# Changes to a minibinder against an HPr-rel-A system PqqD family protein

The target was an HPr-rel-A system PqqD family protein from Actinomycetes, possibly a single domain of it. Its binding site comprised a set of strands with an exposed edge, the adjoining loops and the helices alongside.

Target sequence: MALRFATDVSTASTDYGTVLLDQRSGQYWELNPTATLIIEALLAGQDEAAATDAVVAEFDIDRERAQNDVTQLVAELRASGLAA

Starting minibinder, 72 residues: PSEEEKEEALRRAKKIMAKAEREGYVLVIVPSGYEEEEGYEYEGIVAKVPLTEERKEQILEALYKIILKELQ

All structures and effects on binding came from computer prediction, and nothing was measured experimentally. Each mutant was made from the best binder so far, called the incumbent, and compared with it.

## L to I at position 27

Binder L27, in the first strand, lay against target W29 and shared a backbone hydrogen bond with target E30. Changing it to I left predicted affinity about the same, so the starting design remained the incumbent. I27 kept both interactions, probably because backbone pairing depended little on which isomer sat there.

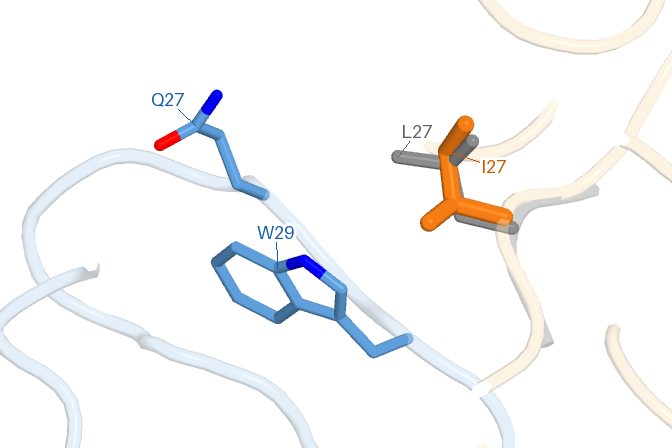
L to I at position 27, with the old side chain in gray, the new one in orange and target Q27 and W29 in blue. Only one of the repeated predictions is pictured each time, with dashes for its possible hydrogen bonds; only those that persist from model to model count as bonds in the text.

## A to S at position 20, L to K at position 27, Y to E at position 34

In the binder's first helix, A20 touched target Y28, while binder L27 met target W29 and E30, and loop residue Y34 reached target I61. Together the changes were predicted to improve binding, and all were carried forward.

S20 added a hydrogen bond to target Y28, K27 preserved the strand contacts, and E34 gave up target I61 and only grazed target N32. The new hydroxyl was a plausible source of the gain, although no change was tested alone.

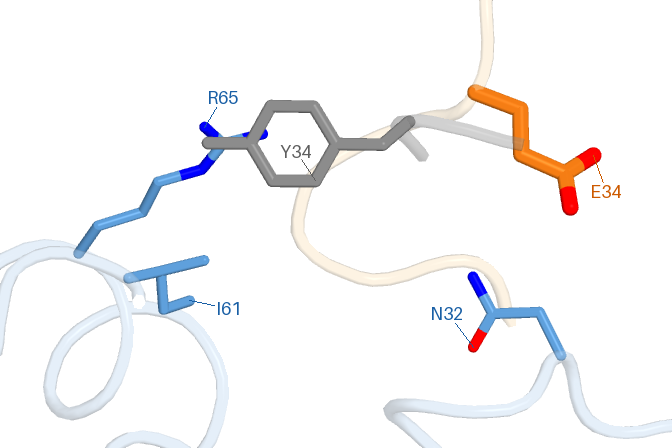
Y to E at position 34, with target N32, I61 and R65.

## I to T at position 45

Binder loop residue I45 rested on Q72 and L73 of a target helix. With T there, predicted affinity was essentially unchanged, and the incumbent stayed. The smaller side chain kept only target Q72, and binder S32 lost its hydrogen bonding to target D69, apparently at little cost.

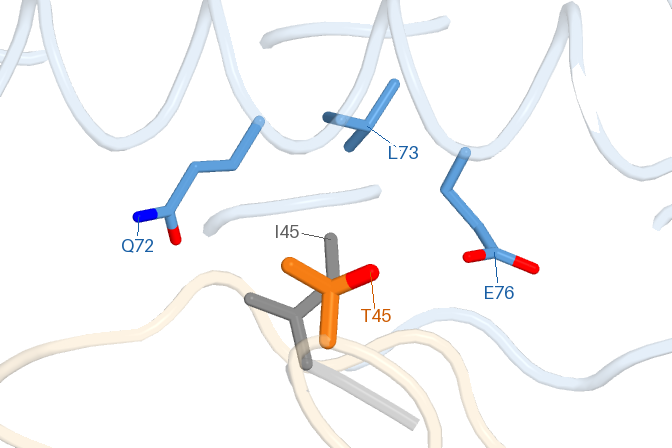
I to T at position 45, with target Q72, L73 and E76.

## V to L at position 30

Just past the binder's first strand, V30 sat beside target N32. The change to L was predicted neither to improve nor to impair binding and was dropped. L30 met the same residue, so its extra carbon seemed to find no new partner.

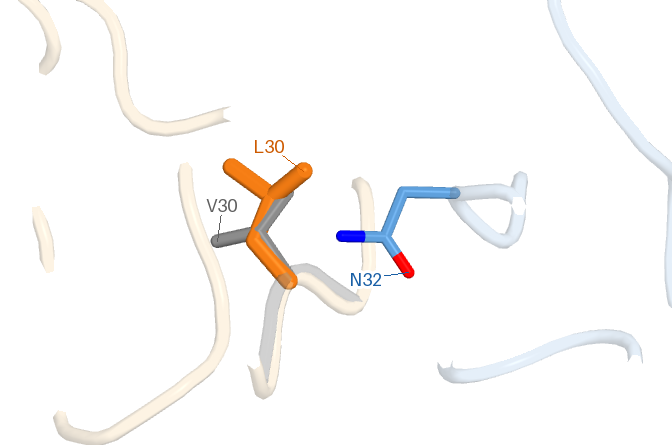
V to L at position 30, beside target N32.

## I to V at position 29, S to D at position 32, E to D at position 70

Binder I29 nestled among target W29, L31, A35 and L73, its backbone paired with target E30 and N32. Binder S32 hydrogen-bonded to target D69, and binder E70 touched target Q23. Predicted affinity held steady, and the incumbent was retained.

V29 and D70 reproduced the old contacts, while D32 bonded instead to target N32 and T34. A smaller branched hydrophobic residue appeared sufficient at position 29.

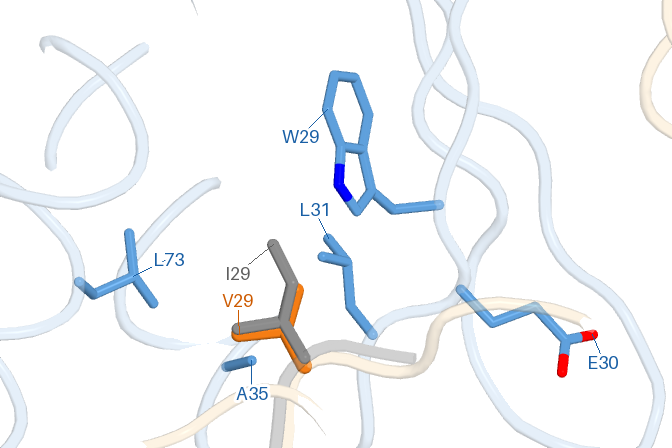
I to V at position 29, among target W29, E30, L31, A35 and L73.

## K to L at position 27, I to G at position 29, R to E at position 55

Binder K27 and I29 paired with the target's strand edge and covered its W29, while R55, in the binder's second helix, touched target Y16 and formed a salt bridge with target E30. Predicted affinity decreased sharply, and the mutant was discarded.

L27 and G29 only skimmed the target, their backbone bonds gone, and E55 kept target Y16 but lost the bridge. L27 had paired normally in the starting design, so suspicion fell on the other changes. Glycine removes hydrophobic surface and favors strands poorly, and E55 could have repelled target E30.

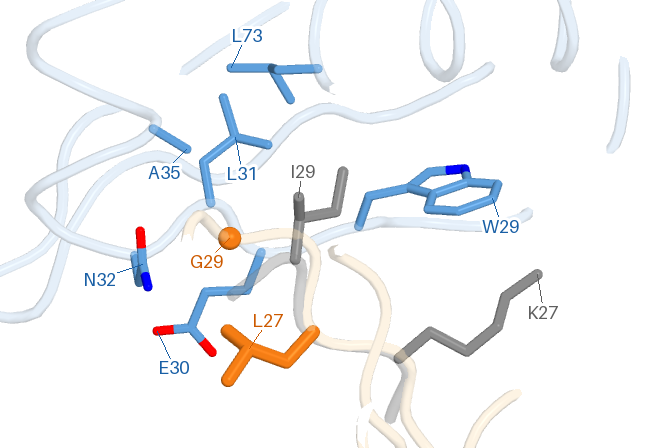
I to G at position 29 and K to L at position 27, with target W29, E30, L31, N32, A35 and L73.

## E to D at position 54

Binder E54 leaned on target Y16 and hydrogen-bonded to it, close to the negative charge of target D15. Shortening it to D was predicted to improve binding, and this mutant became the incumbent. D54 kept the hydrogen bond without crowding target D15, which suggested relief of charge repulsion.

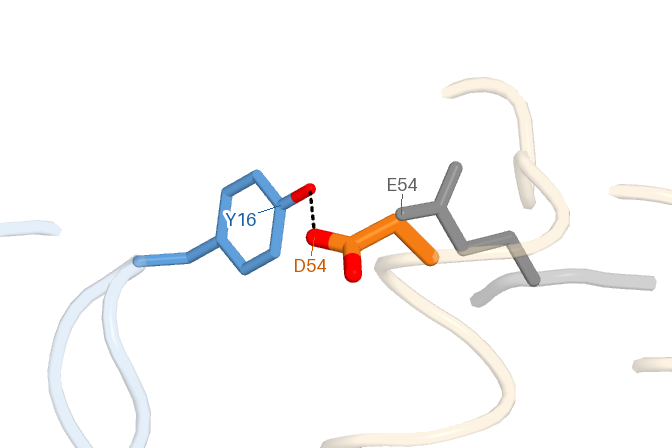
E to D at position 54, beside target Y16.

## V to I at position 30, E to R at position 70

In the incumbent, V30 only brushed target N32, and E70, late in the second helix, lay against target Q23. Predicted affinity increased, and both changes were kept.

I30 sat more fully against target N32, and R70 added a salt bridge to target D8 while retaining target Q23. Either closer packing or charge pairing could have accounted for the gain.

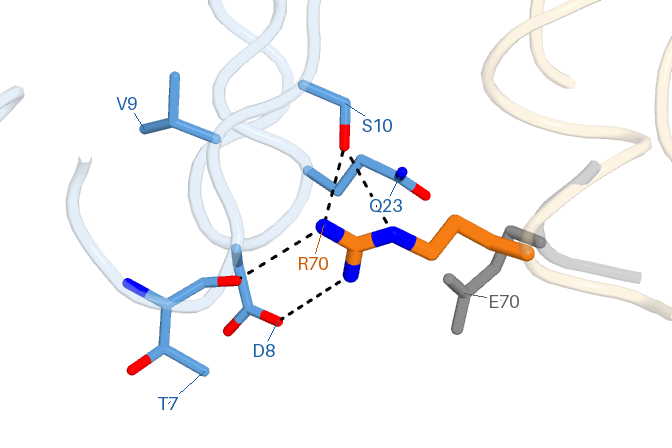
E to R at position 70, with target T7, D8, V9, S10 and Q23.

## M to L at position 17, E to Y at position 34, G to V at position 39

Binder M17 scarcely reached target Y28, and binder loop residues E34 and G39 had no consistent partner. The changes made no appreciable difference to predicted affinity and were not adopted.

Y34 met target T34, F59 and I61 and hydrogen-bonded to target D69, while L17 and V39 added nothing. The contacts did not explain why the tyrosine brought no net gain.

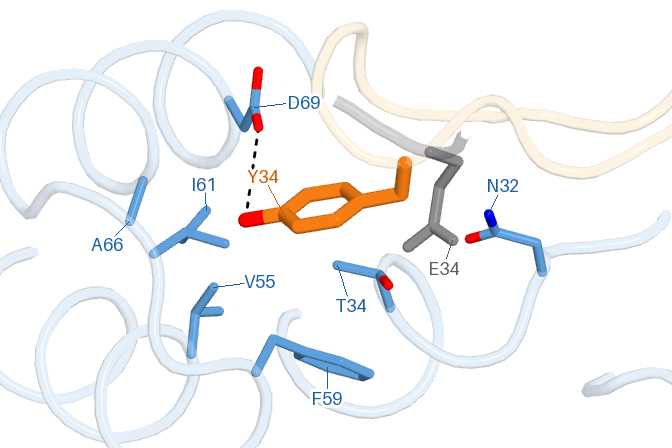
E to Y at position 34, with target residues including T34, F59, I61 and D69.

## K to R at position 14

K14, in the binder's first helix, made no lasting contact with the target. Predicted binding was about equal with R, and the incumbent stood. R14 also stayed off the interface, where an exchange of like charges probably mattered little.

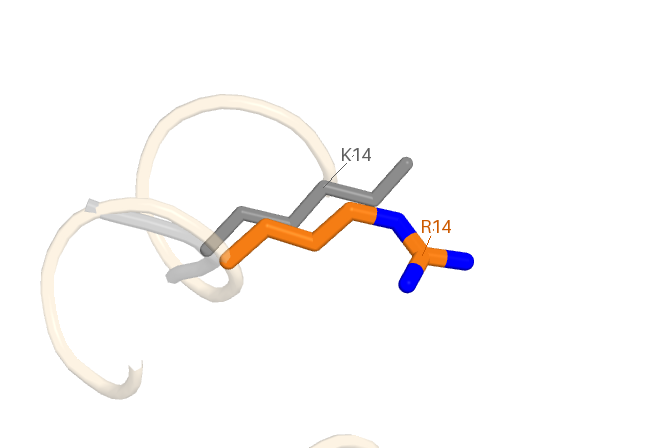
K to R at position 14, with no target residue near enough to draw.

## K to R at position 14, E to M at position 34, E to P at position 37

None of binder K14, E34 and E37 engaged the target consistently. This combination was predicted to impair binding and was set aside.

M34 just reached target R65, R14 and P37 stayed clear, and binder V28 lost target N32. Since R14 alone had been neutral, the loop changes were the likelier cause, perhaps through proline restricting the backbone.

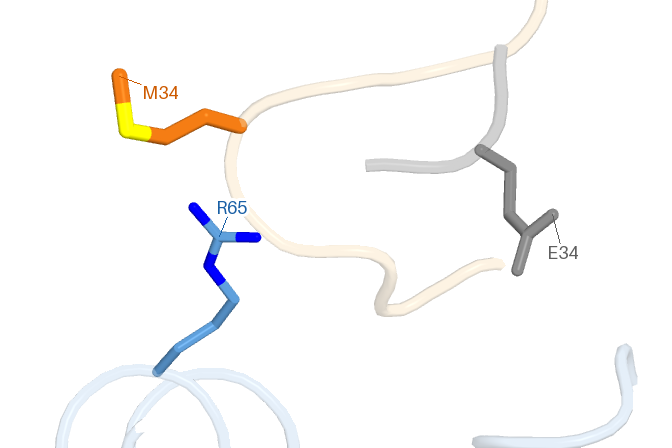
E to M at position 34 near target R65, with the old binder overlaid on the new pose.

## I to S at position 29

Binder I29 covered target W29 and L31 and paired with the backbone of target E30 and N32. With S in its place, predicted affinity decreased, so I29 stayed.

S29 kept the backbone bonds and target L31, but both it and binder K27 lost target W29. Given the tolerated V and the poor showing of the mutant containing G, this position seemed to need hydrophobic bulk as well as strand pairing.

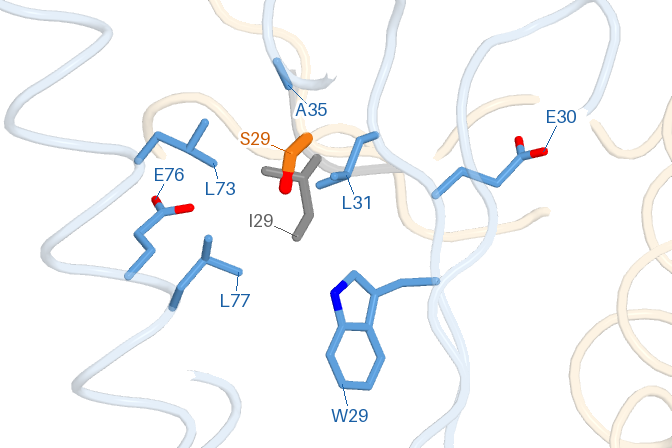
I to S at position 29, with target residues including W29, E30, L31 and L73.

## A to V at position 62

From the binder's second helix, A62 faced target V19. The change to V left predicted affinity much as it was and was not kept. V62 additionally reached target A12 and T14, but binder I59, L63 and I67 lost target E30, V19 and L21, respectively. The added bulk may simply have traded some contacts for others.

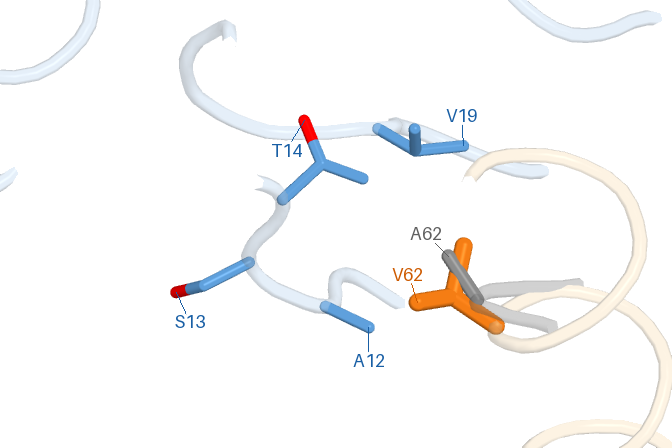
A to V at position 62, with target A12, S13, T14 and V19.

## E to L at position 34, E to S at position 37, R to L at position 70

Binder E34 and E37 lacked regular partners, whereas binder R70 bridged to target D8 and touched target Q23. No clear shift in binding was predicted, and the incumbent remained.

L34 met target R65, S37 stayed free, and L70 kept only target Q23. The salt bridge was therefore either dispensable or offset by the loop changes.

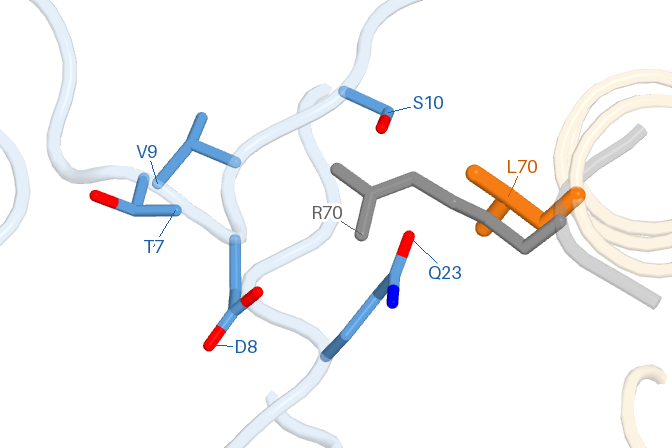
R to L at position 70, with target T7, D8, V9, S10 and Q23.

## M to L at position 17, E to G at position 38

Binder M17 lay at the fringe of target Y28, and binder E38 was outside the interface. The mutant roughly matched the incumbent in predicted affinity and did not replace it. Neither new residue gained a partner, consistent with both positions being peripheral.

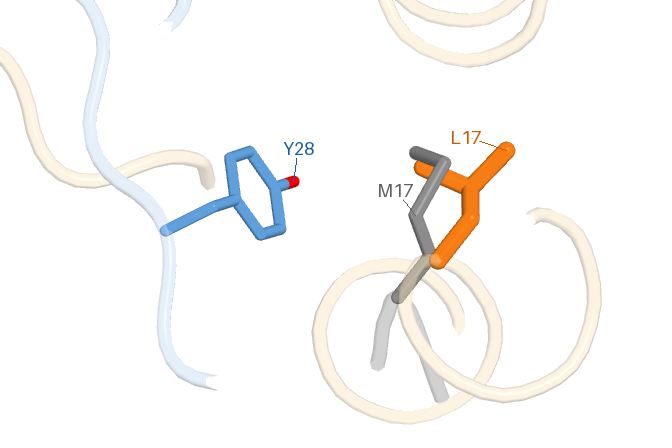
M to L at position 17, near target Y28.

## E to P at position 37, I to T at position 45

Binder E37 had no stable contact, while binder I45 rested against target Q72 and E76. The pair of changes was predicted to impair binding, and neither was carried forward.

T45 kept target Q72 and hydrogen-bonded to target E76, P37 remained unengaged, and binder V28 again lost target N32. T45 had been neutral in an earlier incumbent and S37 had been tolerated, so proline, rather than loss of the acid, was the likely problem.

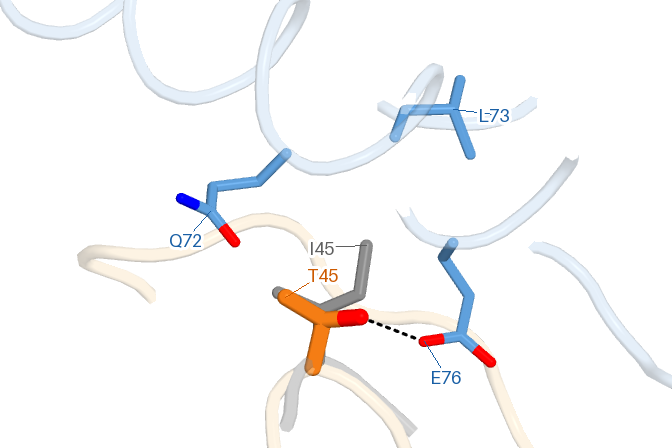
I to T at position 45, beside target Q72, L73 and E76.

## S to I at position 20

Binder S20 sat against target Y28 and hydrogen-bonded to it. Changing it to I decreased predicted affinity, so serine was retained.

I20 still touched the tyrosine but lost the bond, and binder I16, I59 and L63 lost target Y28, E30 and V19, respectively. The larger side chain probably both removed a polar partner and disturbed the seating of the helices.

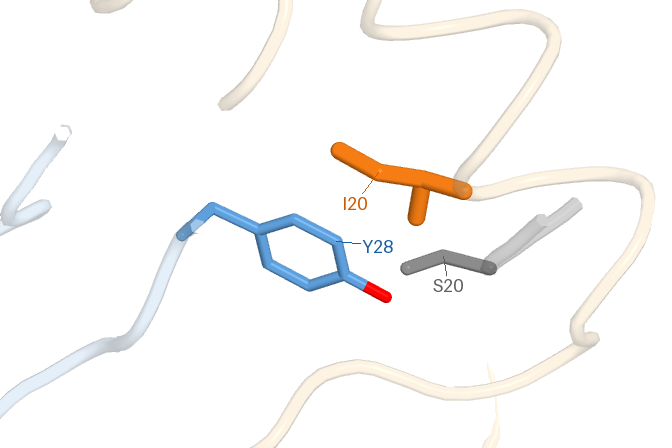
S to I at position 20, against target Y28.

## The resulting design and what the target favored

The best design was the mutant that introduced V to I at position 30 and E to R at position 70. It also carried S20, K27, E34 and D54, and its predicted affinity was far higher than that of the starting design.

Final sequence: PSEEEKEEALRRAKKIMAKSEREGYVKVIIPSGEEEEEGYEYEGIVAKVPLTEDRKEQILEALYKIILKRLQ

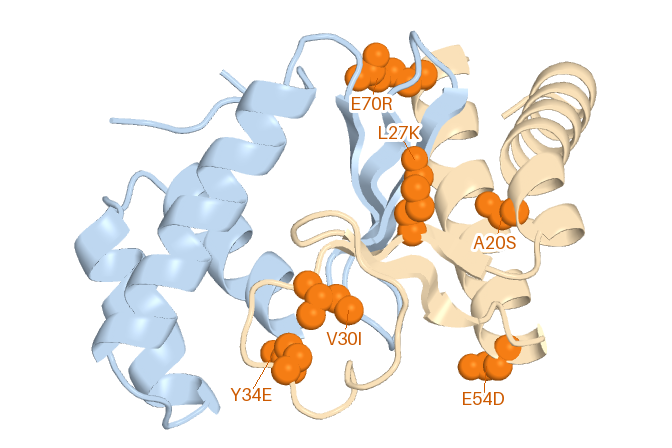
The final complex, with the target in pale blue, the binder in pale orange and side chains that differ from the start as orange spheres.

The predictions favored a binder strand at positions 27 to 29 paired with target E30 and N32. Position 29 called for a branched hydrophobic residue, I or V, against target W29 and L31, whereas position 27 accepted L, I or K. Hydrophobic binder residues I16, V26, I59, A62, L63, I66 and I67 covered the patch around target V19, L21 and Y28.

Around this core, the favored binder had a small hydroxyl side chain at 20 for target Y28, a short acid at 54 for target Y16, and R55 opposite target E30. Binder I30 and R70 helped as a pair, while added contacts at 34 and 62 brought no evident benefit. The predictions argued against G or S at 29 and bulk at 20, and, less certainly because they were never tested alone, against P at 37 and an acid at 55.